# An antibody Fv against a helical face of mouse Med31

A loop glutamate stood out from the otherwise helical site examined on mouse Mediator of RNA polymerase II transcription subunit 31 (Med31). Beside it lay a cluster of aromatic side chains, with further acidic residues beyond. All structures described here were computed, and every gain, loss or absence of effect was likewise an estimate rather than a measurement.

Target sequence: AAAVAMETDDAGNRLRFQLELEFVQCLANPNYLNFLAQRGYFKDKAFVNYLKYLLYWKEPEYAKYLKYPQCLHMLELLQYEHFRKELVNAQCAKFIDEQQILHWQHYSRKRVRLQQALAEQQQQNNTAGK

Starting Fv: VH: QVQLQESGPGLVKPSETLSLTCTVSGFSEDFGKWHWVRQAPGKGLEWLGVIRRSGSATYNTPFTSRLTISVDTSKNQFSLKLSSVTAADTAVYYCARSFPSRIDHWGQGTLVTVSS VL: EIVLTQSPDFQSVTPKEKVTITCRASQSDIAYFHWYQQKPDQSPKLLIKHVDQLASGIPSRFSGSGSGTDFTLTINSLEAEDAATYYCQQSKGSIWTFGQGTKLEIK

Modelled complex:
Amino acid sequence: AAAVAMETDDAGNRLRFQLELEFVQCLANPNYLNFLAQRGYFKDKAFVNYLKYLLYWKEPEYAKYLKYPQCLHMLELLQYEHFRKELVNAQCAKFIDEQQILHWQHYSRKRVRLQQALAEQQQQNNTAGK
Amino acid sequence: QVQLQESGPGLVKPSETLSLTCTVSGFSEDFGKWHWVRQAPGKGLEWLGVIRRSGSATYNTPFTSRLTISVDTSKNQFSLKLSSVTAADTAVYYCARSFPSRIDHWGQGTLVTVSS
Amino acid sequence: EIVLTQSPDFQSVTPKEKVTITCRASQSDIAYFHWYQQKPDQSPKLLIKHVDQLASGIPSRFSGSGSGTDFTLTINSLEAEDAATYYCQQSKGSIWTFGQGTKLEIK
């Protein structure tokens, strides 16, 4: 038990993975980015280094778990100081929010069409198998 | 809690294939990546390659023609095959686990000697 | 390919003195950077993660710093048990490289 506690990074890797999965996806929310900017988090070198650490979510074996993959685009932009500085301005957050809404509307429509096509194929296969 | 154990022959003849297996506790529920690293006697660490649980592997450039890394999730194992070995391939071979970007667990290593 | 060059290759050091080991990357776009310690006849172990964060169980006499292409490992008051070979390591995407190693011996 004590030896297992010394390997808490491994036992805790699943928990860390789940927590970081939730956090990295929050970066897709421009209001949250504006909040972080106004509270001074982007001036904290440790927090900026943590954002660099989170770039591992771009690797395909981790990216596949993201429900909001546009968070990766925000994470890449957050690596640039001038972007971090612009996020203090609420108009920047509003612009980003408007672009993400339009993107999600398009993406959602494509997913619904794909789901409908798969359902029609599944129904067709079930009928044929009778 | 990840535990890694290398196994395989300690002696391999020149021109033959070096084959090693790493047995991993907790393999199927881990989000880590699985590495082979070697160290020739008196020399530094040399990264050979990495494999994901999905079977997707990436190899260090000098080894792309000779090296195959594979997984067997039913046995909680990943393996190394290095073909056409020479004396230069004599080394201690380590299996290792990374998450997400750093090795946090190393096997104890196994010496493989390439000799007639 | 990113090459990591450590300096020095070898150093004989008196206990209680400060030791500095450098690692220089051939390119500045490193995503991840770490230090490992390997004592004689042992497997390597993680020493410093993410440039400047001590791994679990590592004494506070160890510290790391750096950015861009230049990274430094410091041992502020060398102990006899610190005799080991030290490796820097970077990864970008799926490709990993190690520095050639710095061997520390006790005088």
């Amino acid at each position: 038990a004590a030896a297992v506690a010394m390997e808490t990074d491994d036992a805790g890797n699943r928990l860390r993975f789940q927590l970081e999965l939730e956090f990295v996806q929050c970066l897709a929310n421009p209001n949250y980015l504006n909040f972080l900017a106004q509270r001074g988090y982007f001036k904290d070198k440790a927090f900026v280094n943590y954002l660099k650490y989170l770039l591992y979510w771009k690797e395909p074996e981790y990216a596949k778990y993201l429900k909001y993959p546009q968070c990766l685009h925000m994470l890449e932009l957050l690596q640039y100081e001038h972007f971090r500085k612009e996020l203090v301005n609420a108009q920047c957050a509003k612009f980003i929010d408007e672009q993400q809404i339009l993107h999600w509307q398009h993406y959602s429509r494509k997913r619904v069409r794909l789901q409908q096509a798969l359902a029609e194929q599944q129904q067709q296969n079930n009928t044929a198998g009778k | 809690q990840v535990q890694l154990q290398e196994s395989g022959p300690g002696l391999v003849k020149p021109s033959e294939t070096l084959s090693l297996t790493c047995t991993v506790s907790g393999f199927s529920e881990d989000f880590g990546k699985w590495h082979w690293v070697r160290q020739a006697p008196g020399k530094g660490l040399e990264w050979l390659g990495v494999i994901r649980r999905s079977g997707s592997a990436t190899y260090n450039t000098p080894f792309t023609s000779r090296l195959t890394i594979s997984v067997d999730t039913s046995k909680n194992q990943f393996s190394l095959k290095l073909s056409s070995v020479t004396a230069a391939d004599t080394a201690v071979y380590y299996c290792a686990r990374s998450f997400p970007s750093r090795i946090d667990h190393w096997g104890q290593g196994t010496l493989v000697t390439v000799s007639s | 390919e990113i090459v990591l060059t450590q300096s020095p290759d070898f150093q004989s050091v008196t206990p209680k003195e400060k030791v500095t080991i450098t690692c220089r990357a051939s390119q500045s776009d490193i995503a991840y950077f770490h230090w490992y310690q390997q004592k004689p006849d042992q497997s390597p172990k993680l020493l410093i993660k993410h440039v400047d964060q001590l791994a679990s169980g590592i004494p506070s006499r160890f510290s790391g710093s750096g950015s861009g292409t230049d990274f430094t490992l410091t041992i502020n008051s060398l102990e006899a048990e610190d005799a080991a070979t030290y490796y820097c390591q970077q990864s970008k995407g799926s490709i990993w490289t190690f520095g050639q190693g710095t061997k520390l011996e006790i005088k």

Numbering runs sequentially along each chain. Binder residues are marked VH or VL, and unmarked residues belong to the target. At the start, basic VH residues met the loop glutamate, Glu59, as well as Glu61 and Asp10, while CDR-H3 and the light chain covered the aromatic cluster. Each variant was made from the best design so far.

## The aromatic centre and its acidic borders

The first variant, VH F99Y + VH P100H, changed a phenylalanine that lay against Asn13, Phe17 and Tyr62 and a proline that rested on Tyr53 and Tyr56. It ranked lower than the start and could not be placed reliably on the target. The aromatic cluster may favor nonpolar partners here, although neither change was tested alone.

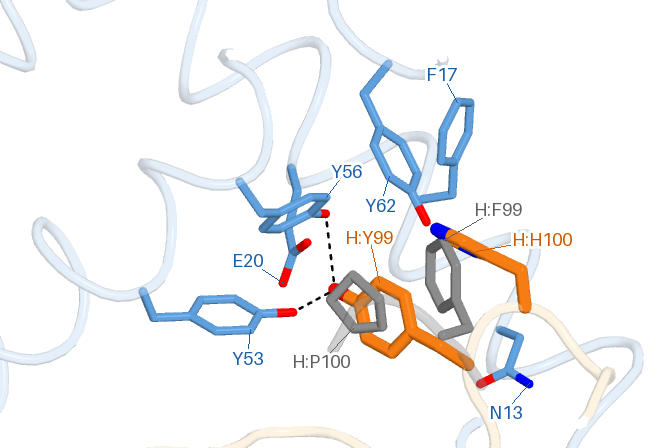
VH F99Y + VH P100H, with old side chains gray, new ones orange, and target Asn13, Phe17, Glu20, Tyr53, Tyr56 and Tyr62 blue. Here and below, any dashes link polar atoms that lie close in one sampled model; some don't hold up in repeat predictions, and the text doesn't count them.

VH E29W + VH R97H replaced a glutamate that grazed Arg14 and an arginine salt-bridged to Asp10. The pair was expected to reduce affinity, and its binding geometry was uncertain. Histidine, short and mostly neutral, would hardly preserve that bridge, but the tryptophan could equally have been responsible.

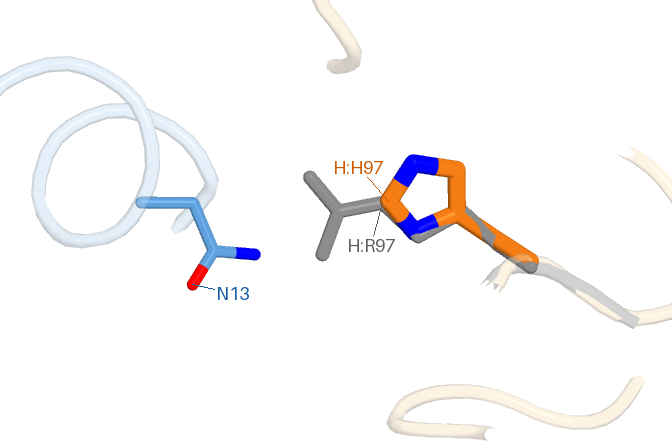
VH R97H near Asn13, with the old binder laid onto the new pose.

In VH H105Y + VL Y32L, the original histidine only brushed Asp10, whereas the original tyrosine packed against Tyr53 and Tyr56 and hydrogen-bonded to their backbone. The modelled interface deteriorated, leaving no dependable pose. Loss of the tyrosine's ring and hydroxyl was a plausible cause.

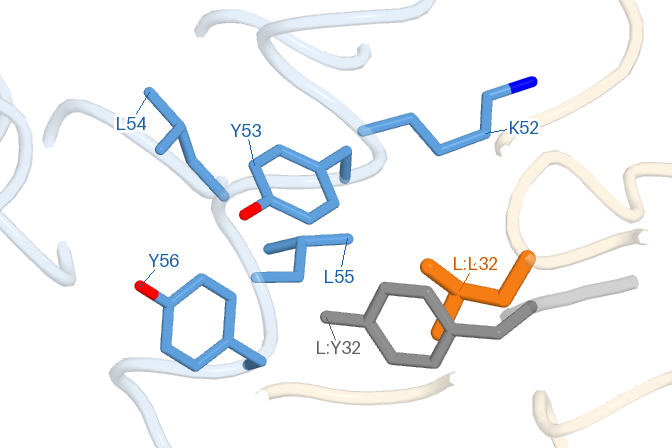
VL Y32L beside Lys52, Tyr53, Leu54, Leu55 and Tyr56.

VH E29V altered only the glutamate at the edge of Arg14. This was expected to hurt, and no clear arrangement emerged. So light a contact explained little, though the negative charge may have attracted the arginine from a distance.

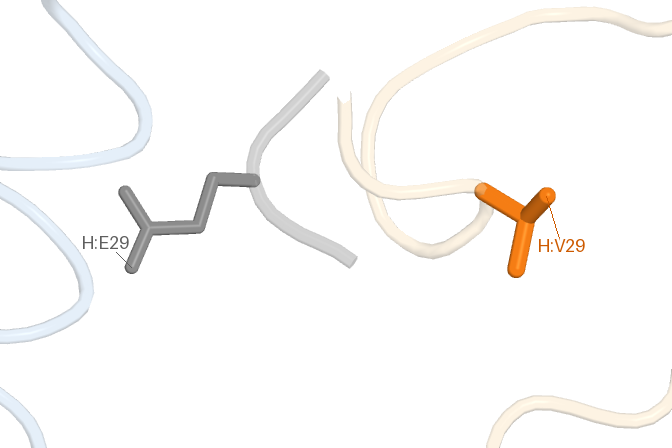
VH E29V, with the old binder laid onto the new pose and no target residue near enough to draw.

VH F99R + VH P100Y returned to the residues covering Phe17, Tyr62, Tyr53 and Tyr56. The variant ranked lower, with its placement unresolved. Burying a charge among aromatic rings, or losing proline's restraint on the loop, could each have been costly.

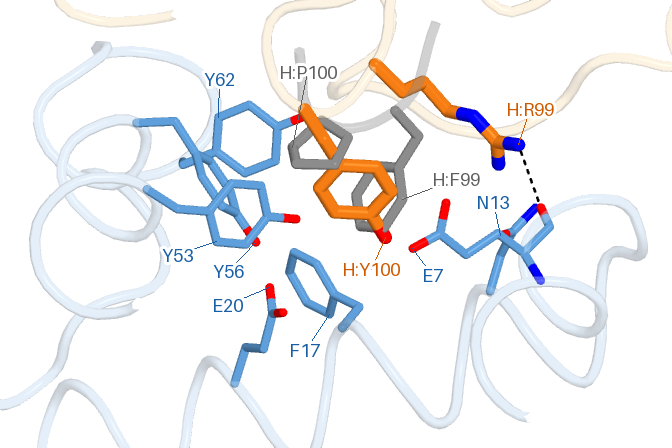
VH F99R + VH P100Y among Asn13, Phe17, Tyr53, Tyr56 and Tyr62.

VH K33Y + VH F99Q + VL Y32E changed the lysine bridging Glu59 and Glu61, the phenylalanine on Phe17 and Tyr62, and the tyrosine on Tyr53 and Tyr56. Affinity was expected to fall. No trustworthy pose remained, and lost charge pairing could not be separated from lost aromatic packing.

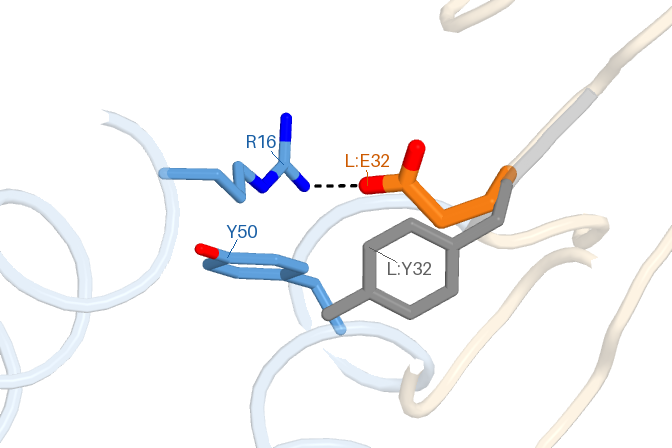
VL Y32E with Arg16 and Tyr50, the old binder overlaid on the new pose.

## Around Tyr53 and the glutamate pair

VL H50Y enlarged a ring that leaned on Tyr53. The ranking was essentially unchanged, and the change was not kept. The tyrosine still met Tyr53, but the binder shifted: VH Arg53 hydrogen-bonded to Tyr65, VH Arg102 paired with Asp9 and VL Tyr32 reached Leu55, while VH Phe99 left Phe17. These gains and the loss may have cancelled.

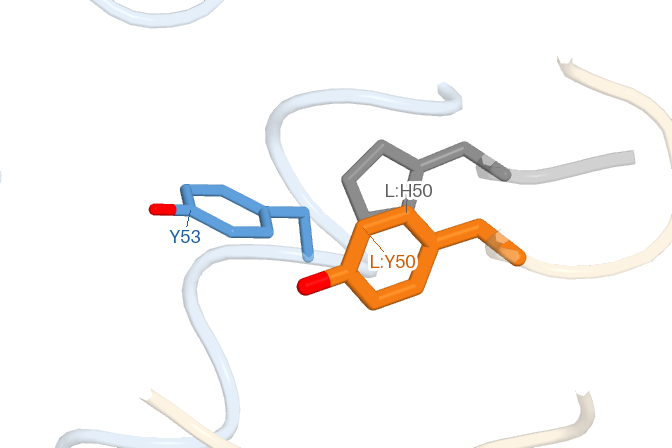
VL H50Y beside Tyr53.

VH K33V + VL A31Q replaced the lysine paired with Glu59 and Glu61 and an alanine that skimmed Lys52. The modelled interface deteriorated, and new contacts could not be assigned. Removing a positive charge from this acidic patch seemed the likelier cause.

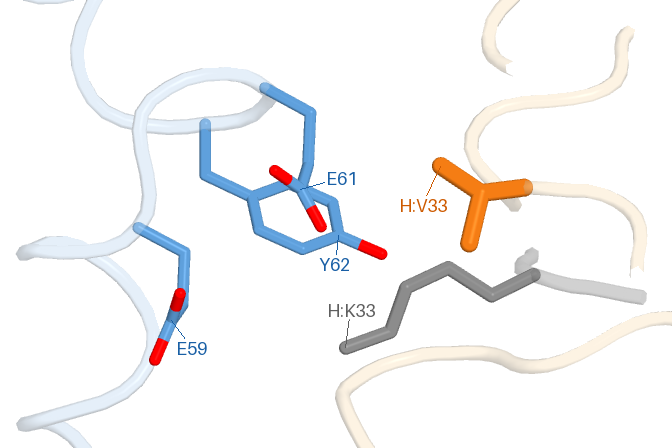
VH K33V with Glu59, Glu61 and Tyr62.

VH K33Y + VH H105N exchanged the same bridging lysine along with the histidine bordering Asp10. It ranked lower and lacked a reliable pose. Every variant without VH Lys33 thus fared worse, which suggested a need for its charge, though each carried other changes too.

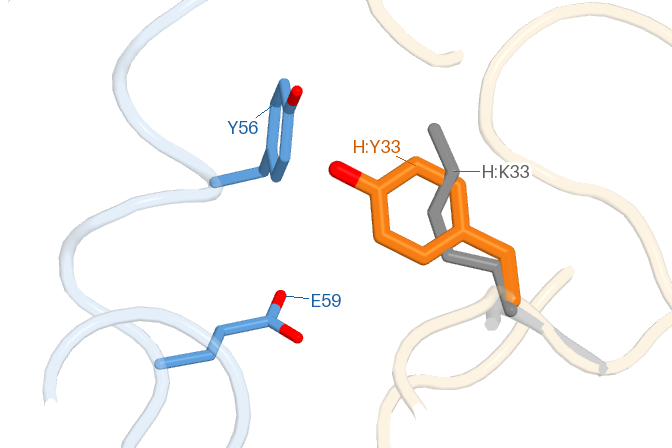
VH K33Y with Tyr56 and Glu59, the old binder overlaid on the new pose.

VL Y32L alone replaced the tyrosine that engaged Tyr53 and Tyr56 through packing and backbone hydrogen bonds. It was expected to reduce affinity, and the complex was poorly defined. Hydrophobic bulk was apparently insufficient, since leucine offers neither a flat ring nor a hydroxyl.

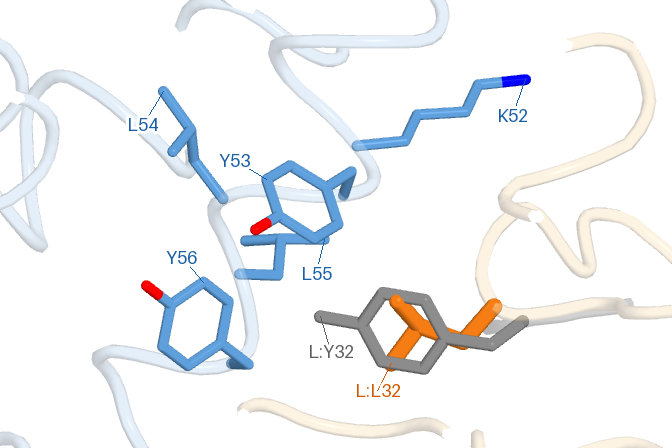
VL Y32L against the target stretch from Lys52 to Tyr56.

VH R52K kept the charge of an arginine that lay against Glu61 and formed a salt bridge with it. The variant ranked lower, without a settled geometry. Arginine's broad, planar guanidinium group probably supplied hydrogen bonding and packing that a lysine amine could not reproduce.

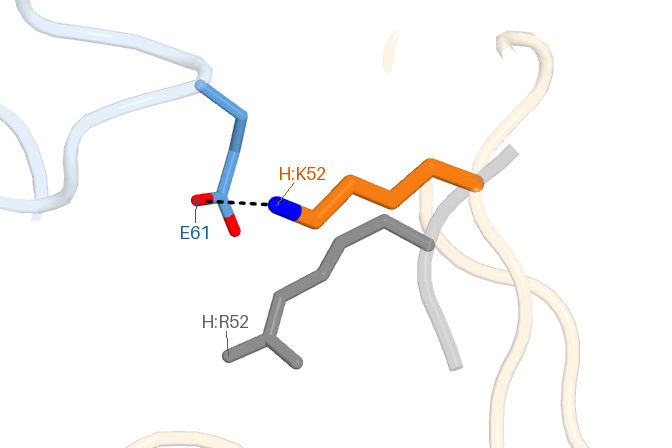
VH R52K beside Glu61.

## The Asp10 helix and the rim of the site

VH H105Y, now by itself, replaced the histidine that brushed Asp10. The modelled interface improved greatly, and this became the best design so far. The tyrosine lightly touched Asp9, Asp10 and Asn13, and VH Glu29 settled against Arg14, modest differences that did not fully explain the gain. The result pointed to VL Y32L as the liability in their earlier pairing.

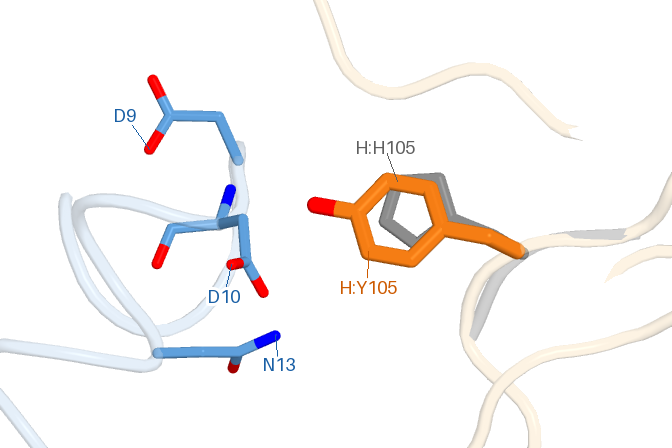
VH H105Y with Asp9, Asp10 and Asn13, the old binder overlaid on the new pose.

On that background, VH F27K + VL Y32F + VL G93K changed a phenylalanine resting on Asp10, the tyrosine bound to Tyr53 and Tyr56, and a glycine without lasting target contact. The variant ranked far lower. VL Phe32 kept the packing but lost the hydrogen bonds, and VL Lys93 stayed unengaged. VH Lys27 made backbone hydrogen bonds with Met6, Thr8 and Asp10, while VH Ser28 and VH Asp30 lost their bonds to Arg14 and Tyr65, respectively. Either the missing hydroxyl or the rearranged CDR-H1 contacts could have accounted for the decline.

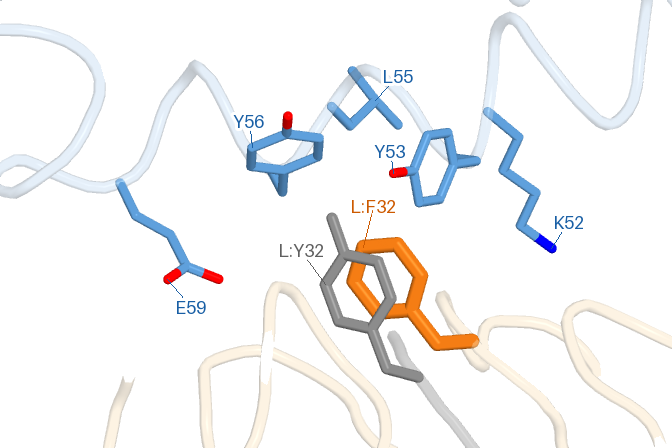
VL Y32F with Lys52, Tyr53, Leu55, Tyr56 and Glu59.

VH S101R + VL A31V enlarged a serine with no persistent partner on the target and the alanine that skimmed Lys52. The pair was expected to enhance affinity greatly and was carried forward. VH Arg101 formed a salt bridge with Glu59, and VL Val31 nestled against Asn49, Lys52 and Tyr53. VH Lys33 also gained packing with Glu61 and Tyr62, and VH Arg102 bonded to Asn13, although VH Phe99 left Arg16. Both changes seemed to fill unused space around existing contacts, but their shares of the gain were unknown.

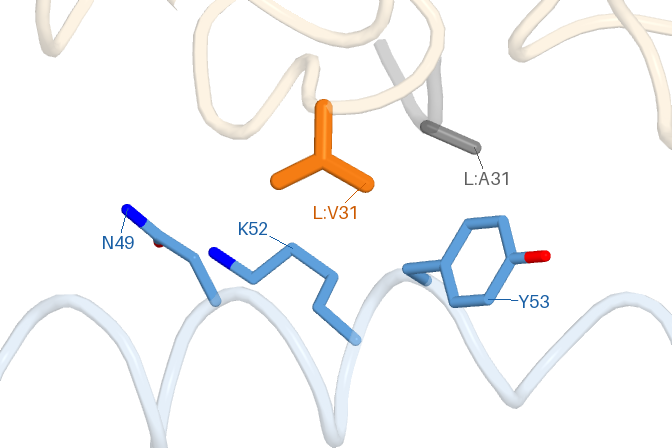
VL A31V with Asn49, Lys52 and Tyr53, the old binder overlaid on the new pose.

## The neighbourhood of Asn13

VH R97W put a large aromatic residue in place of the arginine paired with Asp10. It was expected neither to help nor to hurt, so the arginine stayed. The tryptophan lay against Asn13, while VH Phe27, VH Glu29 and VH Phe31 gained packing with Arg14, Asp10 and Tyr62, respectively. Packing apparently could substitute for this salt bridge.

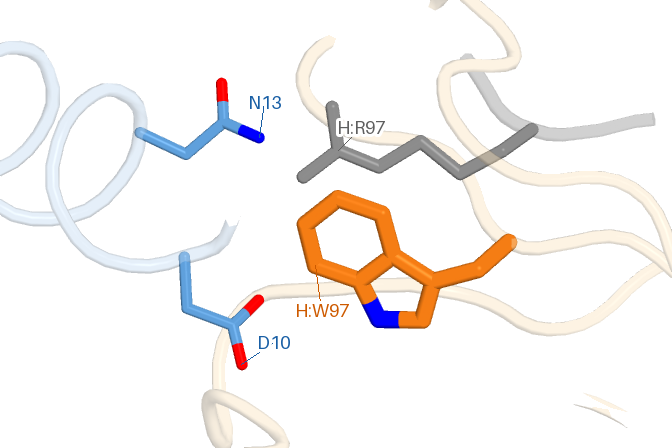
VH R97W beside Asp10 and Asn13.

VH D104G removed an aspartate that hydrogen-bonded to Asn13 while sitting near the like charge of Asp10. The modelled interface deteriorated sharply. The binder shifted, the glycine merely grazed Thr8, and VH Lys33 left Tyr62. VH Phe31 reached Tyr62 but lost Asn13 and Arg14. The hydrogen bond, or support for the loop that flexible glycine could not give, presumably outweighed any repulsion.

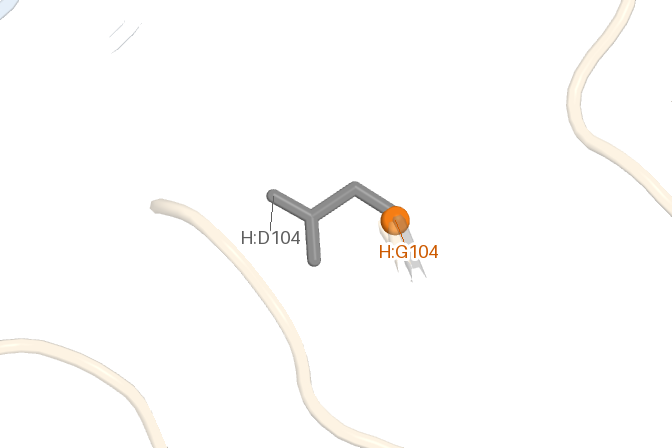
VH D104G, with the old binder laid onto the new pose and no target residue near enough to draw.

VH D30G + VH G32Y + VH Y105H changed an aspartate at the fringe of Tyr65, a glycine without stable target contact, and the tyrosine that by then hydrogen-bonded to Asp10. The variant ranked slightly higher and was kept. VH Tyr32 packed against and hydrogen-bonded to Asn13, the restored VH His105 did the same with Asp9, and VH Gly30 remained marginal. VH Phe31 gained Tyr62, and VH Phe99 regained Arg16. The new Asn13 contact may have offset giving up the earlier tyrosine, but no change was isolated.

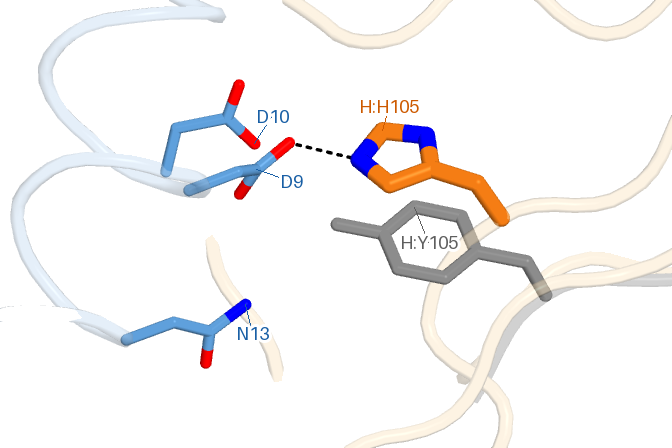
VH Y105H with Asp9, Asp10 and Asn13.

## The interface as a whole

That variant was the overall best and ranked far higher than the start, from which it differed by VH D30G + VH G32Y + VH S101R + VL A31V. Its interface was predicted with confidence.

Final Fv: VH: QVQLQESGPGLVKPSETLSLTCTVSGFSEGFYKWHWVRQAPGKGLEWLGVIRRSGSATYNTPFTSRLTISVDTSKNQFSLKLSSVTAADTAVYYCARSFPRRIDHWGQGTLVTVSS VL: EIVLTQSPDFQSVTPKEKVTITCRASQSDIVYFHWYQQKPDQSPKLLIKHVDQLASGIPSRFSGSGSGTDFTLTINSLEAEDAATYYCQQSKGSIWTFGQGTKLEIK

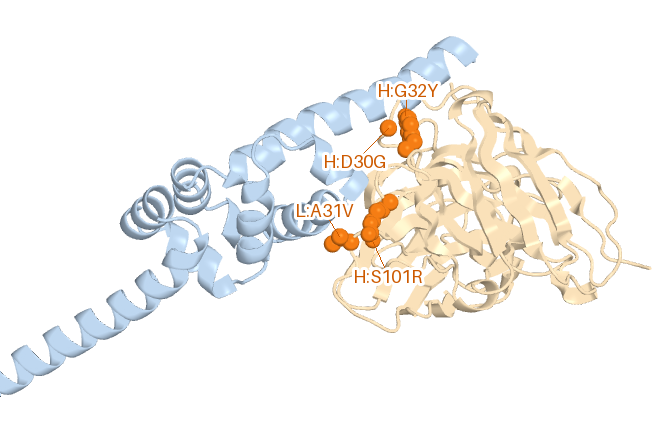
The final complex, with the target pale blue, the binder pale orange and side chains that differ from the start as orange spheres.

The predictions favored nonpolar rings at VH 99 and VH 100 over the aromatic cluster, and a tyrosine at VL 32 able both to pack with Tyr53 and Tyr56 and to bond to their backbone. Glu59 and Glu61 were best met by positive side chains: lysine at VH 33 and arginine at VH 52 and VH 101, the last supported only jointly with a small hydrophobic valine at VL 31.

Along the Asp10 helix, the models favored acidic residues at VH 29 and VH 104, facing Arg14 and Asn13. VH 97 accepted arginine or tryptophan, and VH 105 was served by tyrosine or, alongside VH Gly30 and VH Tyr32, by histidine. The predictions argued against removing those acids, swapping VH Arg52 for lysine or making VL Tyr32 aliphatic. On the weaker evidence of combined changes, they also disfavored neutralizing VH Lys33 or placing polar side chains at VH 99 and VH 100.